# Nanobody variants against a Bacillaceae response regulator

The target is a response regulator from Bacillaceae; the sequence used may be one domain of it.

Target sequence: MKRILIIDDEPSICASLEFALEDEYEVESTTDPDQGVQLIKESHYHLCLLDLKIGNRDGLDVLQEIKQEKPGMIVIMITPTARLNRQ

Starting nanobody, numbered sequentially along the chain: QVQLVESGGGLVQAGGSLRLSCAASGITFSDNSMAWYRQDPGKQRALVARISRSGNAIYDDSVKGRFTISRDNAKNTVHLQMNSLKPEDTAVYYCNARRRRGGLDYWGQGTQVTVSS

In silico complex, binder last:
Amino acid sequence: MKRILIIDDEPSICASLEFALEDEYEVESTTDPDQGVQLIKESHYHLCLLDLKIGNRDGLDVLQEIKQEKPGMIVIMITPTARLNRQ
Amino acid sequence: QVQLVESGGGLVQAGGSLRLSCAASGITFSDNSMAWYRQDPGKQRALVARISRSGNAIYDDSVKGRFTISRDNAKNTVHLQMNSLKPEDTAVYYCNARRRRGGLDYWGQGTQVTVSS
């Protein structure tokens, strides 16, 4: 079974994504981007779902750290619709 | 053989608190998301709270800020801390373990919660 890691600082988003994917995938999540990078270093994941904004960190900076640790890691950026509506 | 056993229900005055517990056996507890549902007479069971394998939770809007779901993977238990109870919270509460793909969920027998004014 393919393993997915979710990195998002909102626990309810992590929970919702876990519930949506858990039937077909082994899903783990963290709200702490530093823990997320550490998990990627220590374990094998087929895919990472990464939020564009994670607390006070830019998701693109977290992406760069992930790619430095595992250049072939597949990462899909999550773009929250609410962010587009917050003007 | 999977078994979910609820406890902690009862009669309480409005404004009071209850703590529901669900003991699970026959499953690899840490691999399952767990939930509490409620059932009113003549209605379908409705989600109250769900907690993921990672410990993240979602709640029905009517209970946010008053109820807290938690899990103890070492003891194979899930809990619902119910604070600031209202008469509208009166229902039978069921423990649920979500079954992965291709099966029915596992359910407990239910525990009655009655909140008097």

Structures and binding effects alike are computed here: every effect reported comes from an interface score, and none was measured in an experiment.

## R100Y

R100Y, in CDR3, was the first candidate whose binding to the target was assessed, and that binding was predicted to be much stronger than that of the reference, here the starting design. R100 had sat near the target's M1, E22, D23 and Y25 with little real contact. Y100 instead packed against E26, on a strand. Elsewhere, the binder's R53 gained a salt bridge with E28, and R101 gained a backbone-to-backbone hydrogen bond with E22, while R98 lost its salt bridge with E22 and N56 its hydrogen bond to E18. The aromatic ring probably used this surface better than a charged chain that had found no partner. Y100 was carried forward.

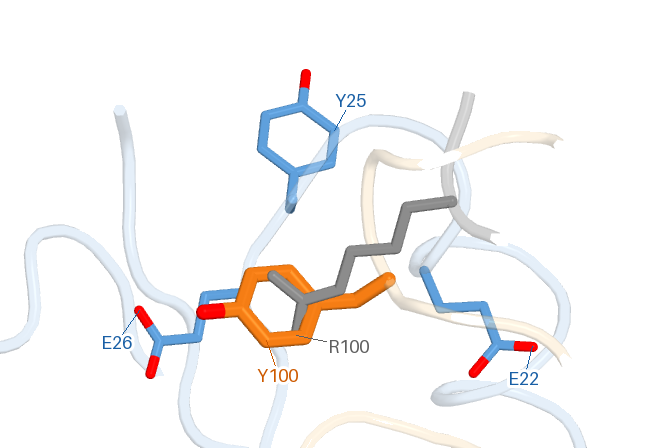
R100Y in close-up, with the old side chain in gray, the new one in orange and target residues E22, Y25 and E26 in blue. Only one of the repeated predictions is pictured each time, with dashes for its possible hydrogen bonds; the discussion ignores those that don't recur across predictions.

## Y100L

With Y100L made, recognition of the target was predicted to deteriorate sharply. Y100 had packed on the target's E26; L100 lost that contact and only grazed E22. The binder's R98 picked up a salt bridge with E22, but R101 lost its backbone hydrogen bond to the same residue. Leucine is greasy but has no ring, which may be what this spot missed. The reference kept Y100.

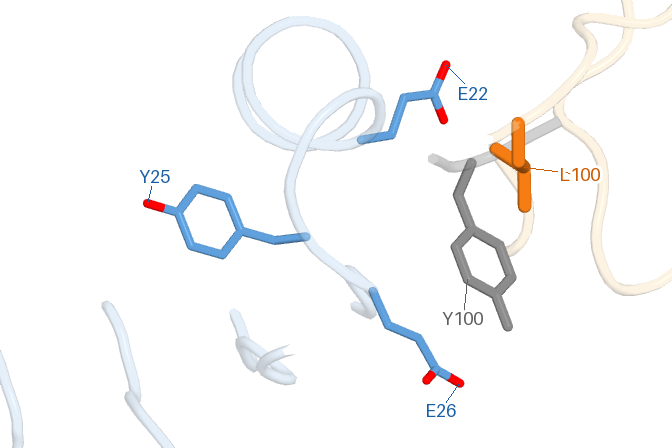
Y100L in close-up, with target residues E22, Y25 and E26.

## Y100F

Once Y100F was made, the predicted interaction with the target was preserved, about as strong as in the reference. F100 packed on the target's E26 just as Y100 had, and no other contact changed. The two side chains differ only by a hydroxyl, so that group probably contributes little here, while the ring does the work. With no gain to justify the change, Y100 stayed.

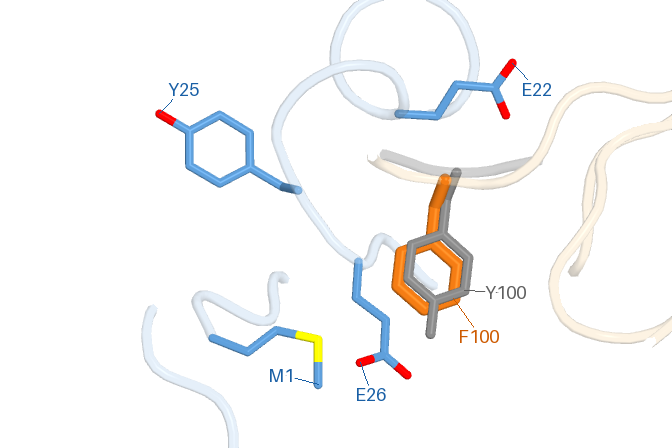
Y100F in close-up, with target residues M1, E22, Y25 and E26.

## R98S

The modeling suggested that R98S, versus the reference, greatly loosened binding to the target. R98, in CDR3, had formed a salt bridge with D23, in the loop that follows the target's helix. The variant could not be placed reliably, so there are no new contacts to compare. Serine is short and uncharged and cannot form that salt bridge, which is the likeliest reason for the loss. R98 was retained.

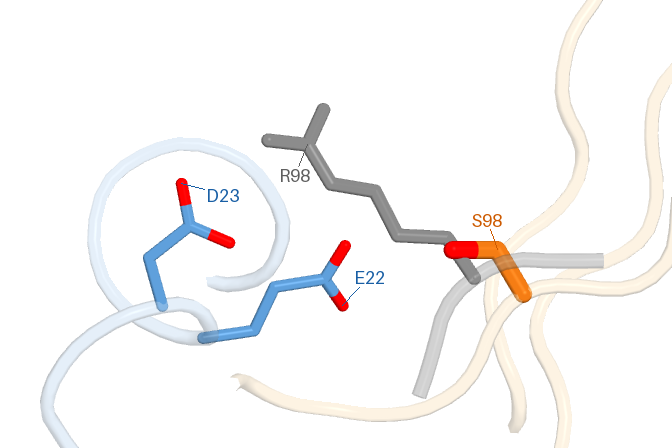
R98S in close-up, with target residues E22 and D23.

## S33I

What S33I produced, where the target is concerned, was much weaker predicted binding. S33, in CDR1, had packed on the target's F19 and hydrogen-bonded to E22, both on the same helix. No trustworthy arrangement emerged for the isoleucine variant. Isoleucine might suit F19, but it is bulkier and cannot hydrogen-bond to E22 through its side chain, a plausible cause of the drop. The reference was unchanged.

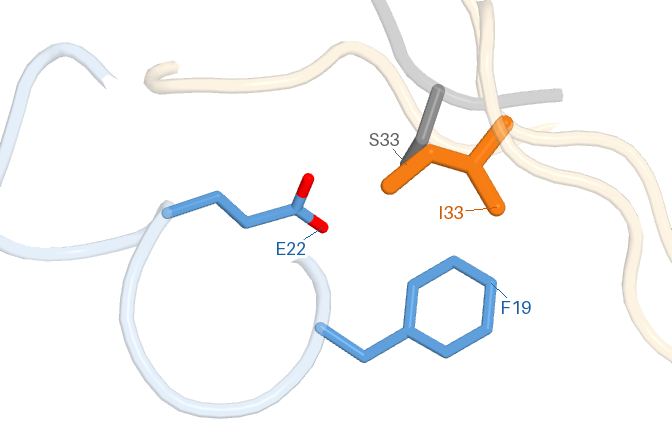
S33I in close-up, with target residues F19 and E22.

## S52T

S52T was the next candidate assessed, and its binding to the target was predicted to be much weaker than that of the reference. S52, in CDR2, had hydrogen-bonded to the target's E18 and packed on E18 and F19. The model of the variant was too uncertain to show which contacts survived. Threonine keeps the hydroxyl and adds a methyl group, so the extra bulk may have been the problem. S52 stayed in place.

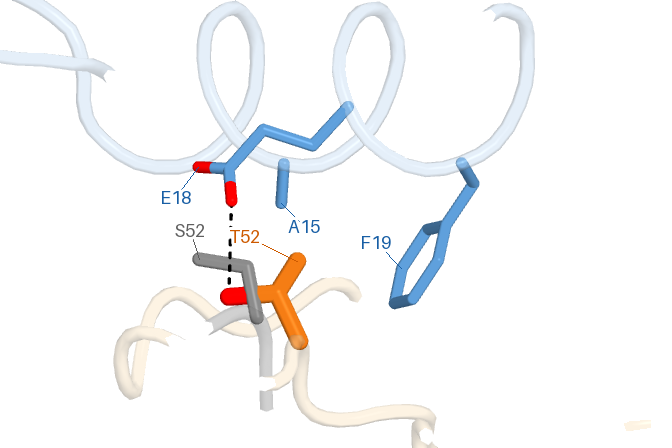
S52T in close-up, with target residues A15, E18 and F19.

## N56D

With N56D made, recognition of the target was expected to deteriorate severely. N56, in CDR2, had packed on the target's P11, C14 and A15 and hydrogen-bonded to S29. The aspartate variant yielded no dependable structure. Aspartate is close to asparagine in size but negatively charged, and the target's acidic E18 lies nearby, so repulsion is a reasonable guess. N56 remained in the reference.

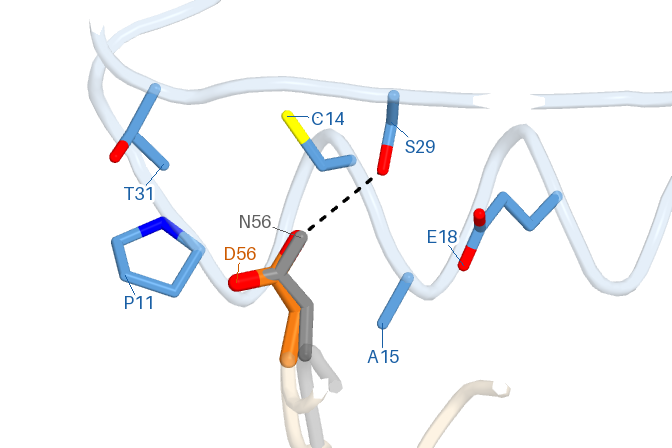
N56D in close-up, with target residues P11, C14, A15, E18, S29 and T31.

## N56H

Once N56H was made, the interaction with the target was predicted to be strengthened, by a clear margin. H56 kept everything N56 had done, packing on the target's P11, C14 and A15 and hydrogen-bonding to S29. It also packed on S29, T30 and T31, so it now reached from the helix across to the neighboring strand and loop. The larger, aromatic side chain probably covers more of this surface. H56 joined Y100 in the reference.

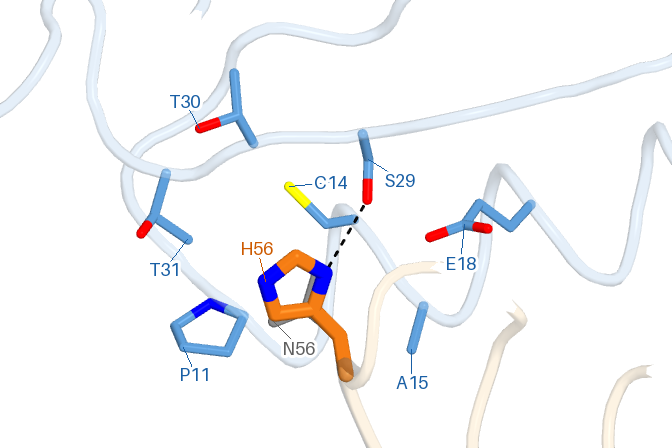
N56H in close-up, with target residues P11, C14, A15, E18, S29, T30 and T31.

## S52T, with H56 in place

The modeled complex suggested that S52T, versus the new reference, greatly loosened binding to the target. This time the structure was clear. T52 kept the hydrogen bond to the target's E18 and the packing on E18 and F19, and added A15. The backbones of the binder's R53 and S54 each gained a hydrogen bond to E18, but H56 no longer packed on P11 or T31. The added methyl group may have disturbed its surroundings, though the contact changes hardly account for so large a drop. S52 was kept.

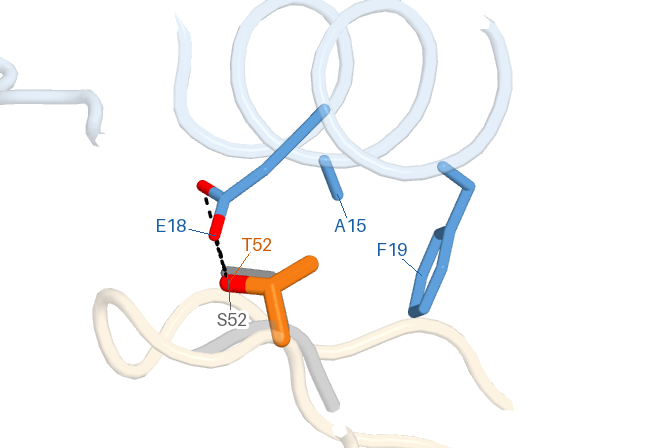
S52T in close-up on the H56 background, with target residues A15, E18 and F19.

## Y100F, with H56 in place

What Y100F produced, where the target is concerned, was essentially unaltered predicted binding. F100 packed on the target's E26 as Y100 had, and the side chain of the binder's R101 gained a hydrogen bond to the backbone of E24. As before, the ring seems to matter here and the hydroxyl does not. The reference still carried Y100.

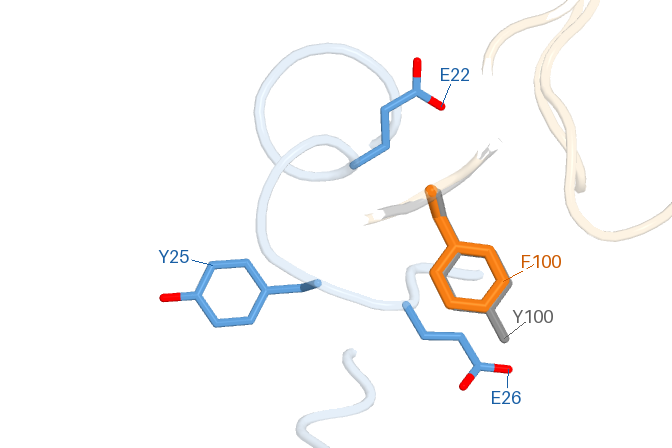
Y100F in close-up on the H56 background, with target residues E22, Y25 and E26.

## R50K

R50K was the candidate assessed next, and its binding to the target was predicted to be on par with that of the reference. R50, in CDR2, had packed on the target's F19. K50 did the same and added a salt bridge with E22. Both side chains are long and positively charged, which probably explains why they were interchangeable; the extra salt bridge brought no visible benefit. R50 was left as it was.

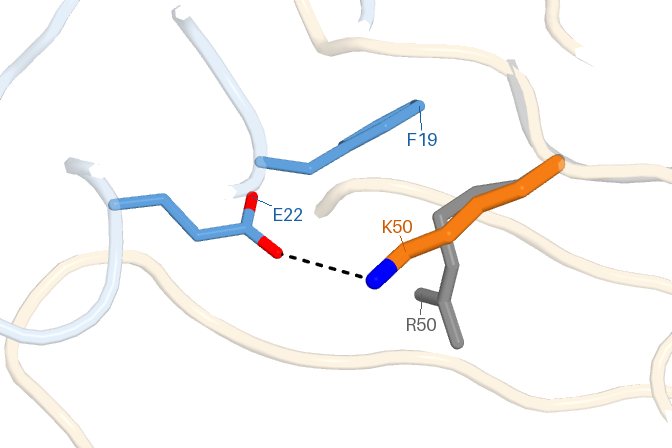
R50K in close-up, with target residues F19 and E22.

## S33T

With S33T made, recognition of the target was predicted to deteriorate badly. T33 still packed on the target's F19 and hydrogen-bonded to E22, exactly as S33 had. The only recorded loss was elsewhere, where the binder's R101 no longer packed on E24. These contacts do not explain the size of the drop; the extra methyl group may simply fit poorly. S33 was not replaced.

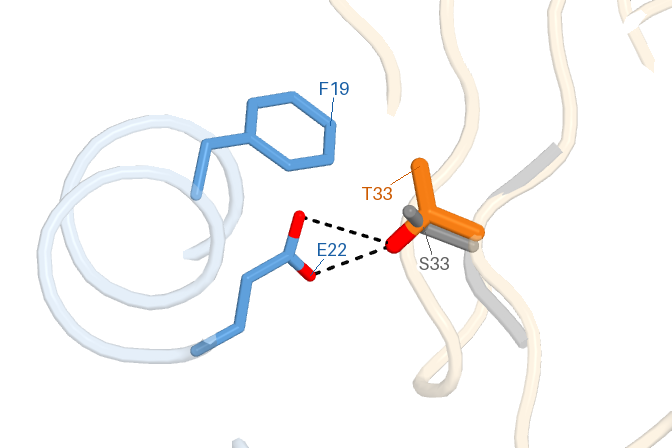
S33T in close-up, with target residues F19 and E22.

## S54G

Once S54G was made, the interaction with the target was, by prediction, heavily undermined. S54, in CDR2, had hydrogen-bonded to the target's E18 and to the backbone of S29, and had packed on S29. The glycine variant's position on the target could not be modeled with confidence. Glycine has no side chain to make those hydrogen bonds, which probably accounts for the result. The reference held on to S54.

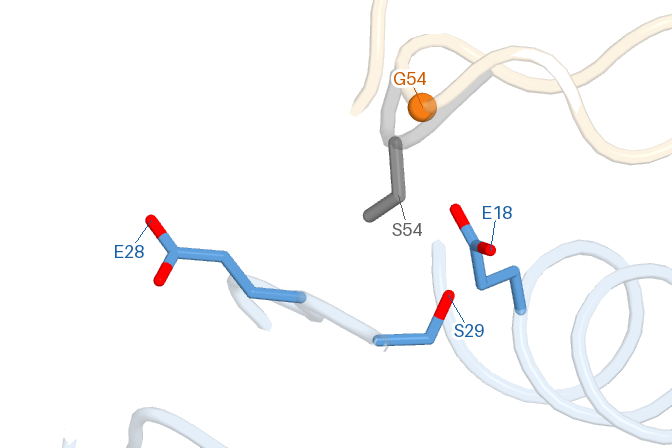
S54G in close-up, with target residues E18, E28 and S29.

## Y100W

The modeled complex suggested that Y100W, versus the reference, loosened binding to the target. Y100 had packed on the target's E26 alone, whereas W100 packed on M1, E22, Y25 and E26. The backbone of the binder's S54 also gained a hydrogen bond to E18. Against that, R53 lost its salt bridge with E28, and R101 lost its packing on E24 and Y25. The bulkier ring system may have gained its own contacts at its neighbors' expense. Y100 was kept.

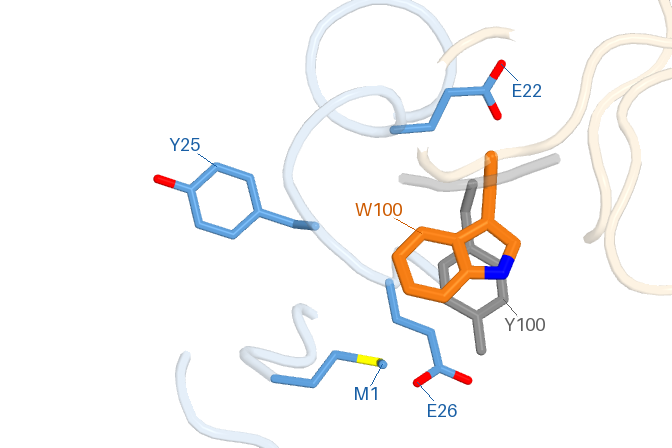
Y100W in close-up, with target residues M1, E22, Y25 and E26.

## S52R

What S52R produced, where the target is concerned, was far weaker predicted binding. S52 had hydrogen-bonded to the target's E18 and packed on E18 and F19. The arginine variant gave no interface that could be trusted. Its positive charge might have been expected to suit E18, so its much greater size is the likelier fault. S52 remained.

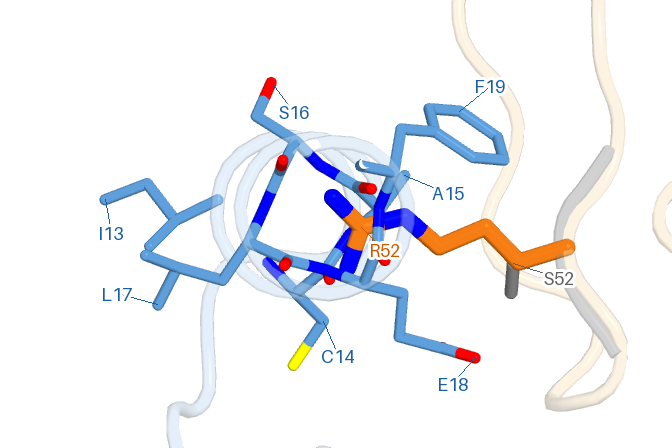
S52R in close-up, with target residues I13 to F19.

## I58F

I58F was then assessed, and its binding to the target was predicted to be weaker than that of the reference. I58, in CDR2, had packed on the target's F19, but F58 made only marginal contact with it. The binder's S33 also lost its packing on F19, and R53 its salt bridge with E26. The larger, flat ring probably fits this spot less well than isoleucine. I58 stayed.

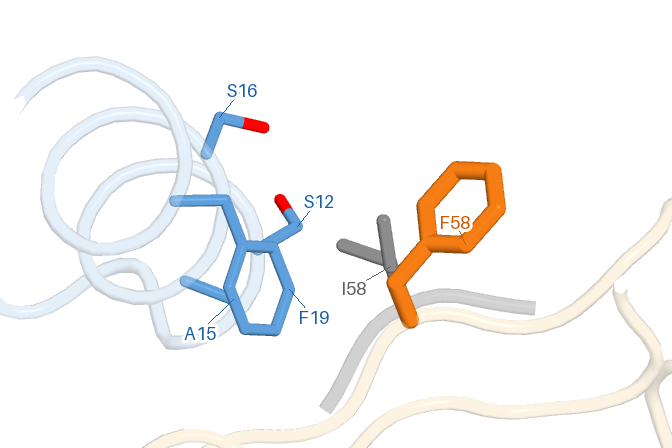
I58F in close-up, with target residues S12, A15, S16 and F19.

## S52G

With S52G made, recognition of the target was predicted to deteriorate greatly. S52's hydrogen bond to the target's E18 and its packing on E18 and F19 were the contacts at stake. The variant's model was not reliable enough to show what replaced them. Glycine has no hydroxyl to bond with E18, a likely reason for the loss. The reference did not change.

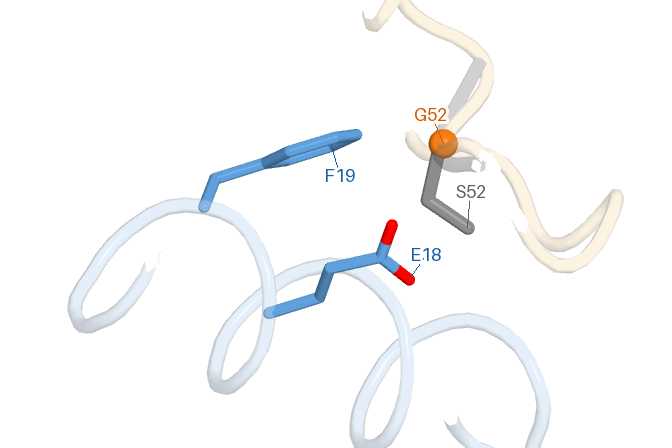
S52G in close-up, with target residues E18 and F19.

## Y100G

Once Y100G was made, the interaction with the target was predicted to be undermined. Y100 had packed on the target's E26; G100 had only slight contact with E22 and D23. The binder's R98 gained a salt bridge with E22, and the backbone of R101 a hydrogen bond with that of D23. Those gains evidently did not make up for the missing ring in the prediction. Y100 therefore stayed in the reference.

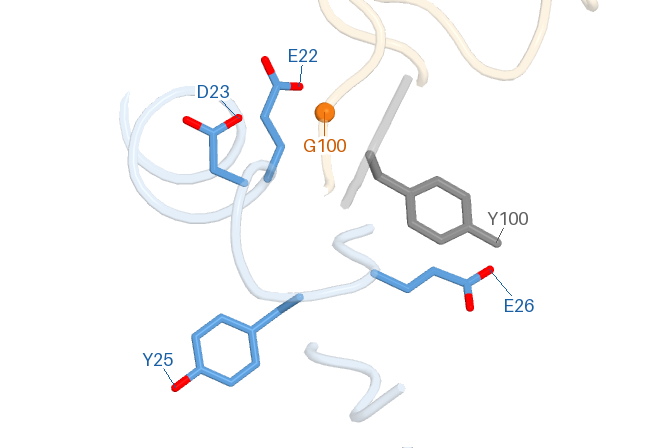
Y100G in close-up, with target residues E22, D23, Y25 and E26.

## The best design and what this target wants

The best design overall carried R100Y and N56H, and its binding was predicted to be far stronger than that of the starting nanobody.

Final sequence: QVQLVESGGGLVQAGGSLRLSCAASGITFSDNSMAWYRQDPGKQRALVARISRSGHAIYDDSVKGRFTISRDNAKNTVHLQMNSLKPEDTAVYYCNARRYRGGLDYWGQGTQVTVSS

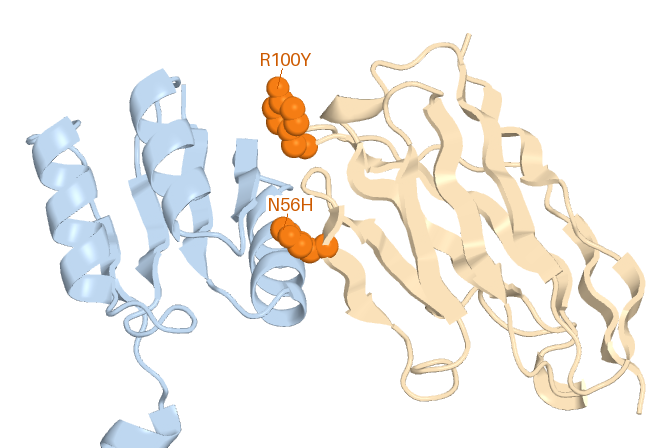
The whole final complex, with the target in pale blue, the binder in pale orange and the changed side chains, Y100 and H56, as orange spheres.

The predictions favor a binder that reads two features of this target: the helix face around E18, F19 and E22, and the acidic stretch from D23 to E28.

At position 100, they favor a single aromatic ring against E26. Tyrosine and phenylalanine scored alike; arginine, leucine, glycine and tryptophan all did worse, so neither charge, greasiness nor sheer size replaces that ring. At position 56, they favor histidine, which spans P11 to A15 and S29 to T31, over asparagine, and they disfavor aspartate.

Positions 33, 52 and 54 favor a small side chain with a hydroxyl, facing F19, E22, E18 and S29. Serine was best in every comparison. Even threonine was costly at 33 and 52, for reasons the contacts do not settle, and it was not tried at 54.

At position 98, the predictions favor arginine, facing D23, over serine. At position 50, a long positive side chain suffices, arginine or lysine. At position 58, isoleucine against F19 is preferred to phenylalanine. R53 and R101 also touch the acidic stretch, but neither was varied, so their importance remains an inference.

What to avoid, on these predictions, is added bulk at the small serines, negative charge near E18, and judging a change by its number of contacts: tryptophan at 100 touched more of the target and still scored worse.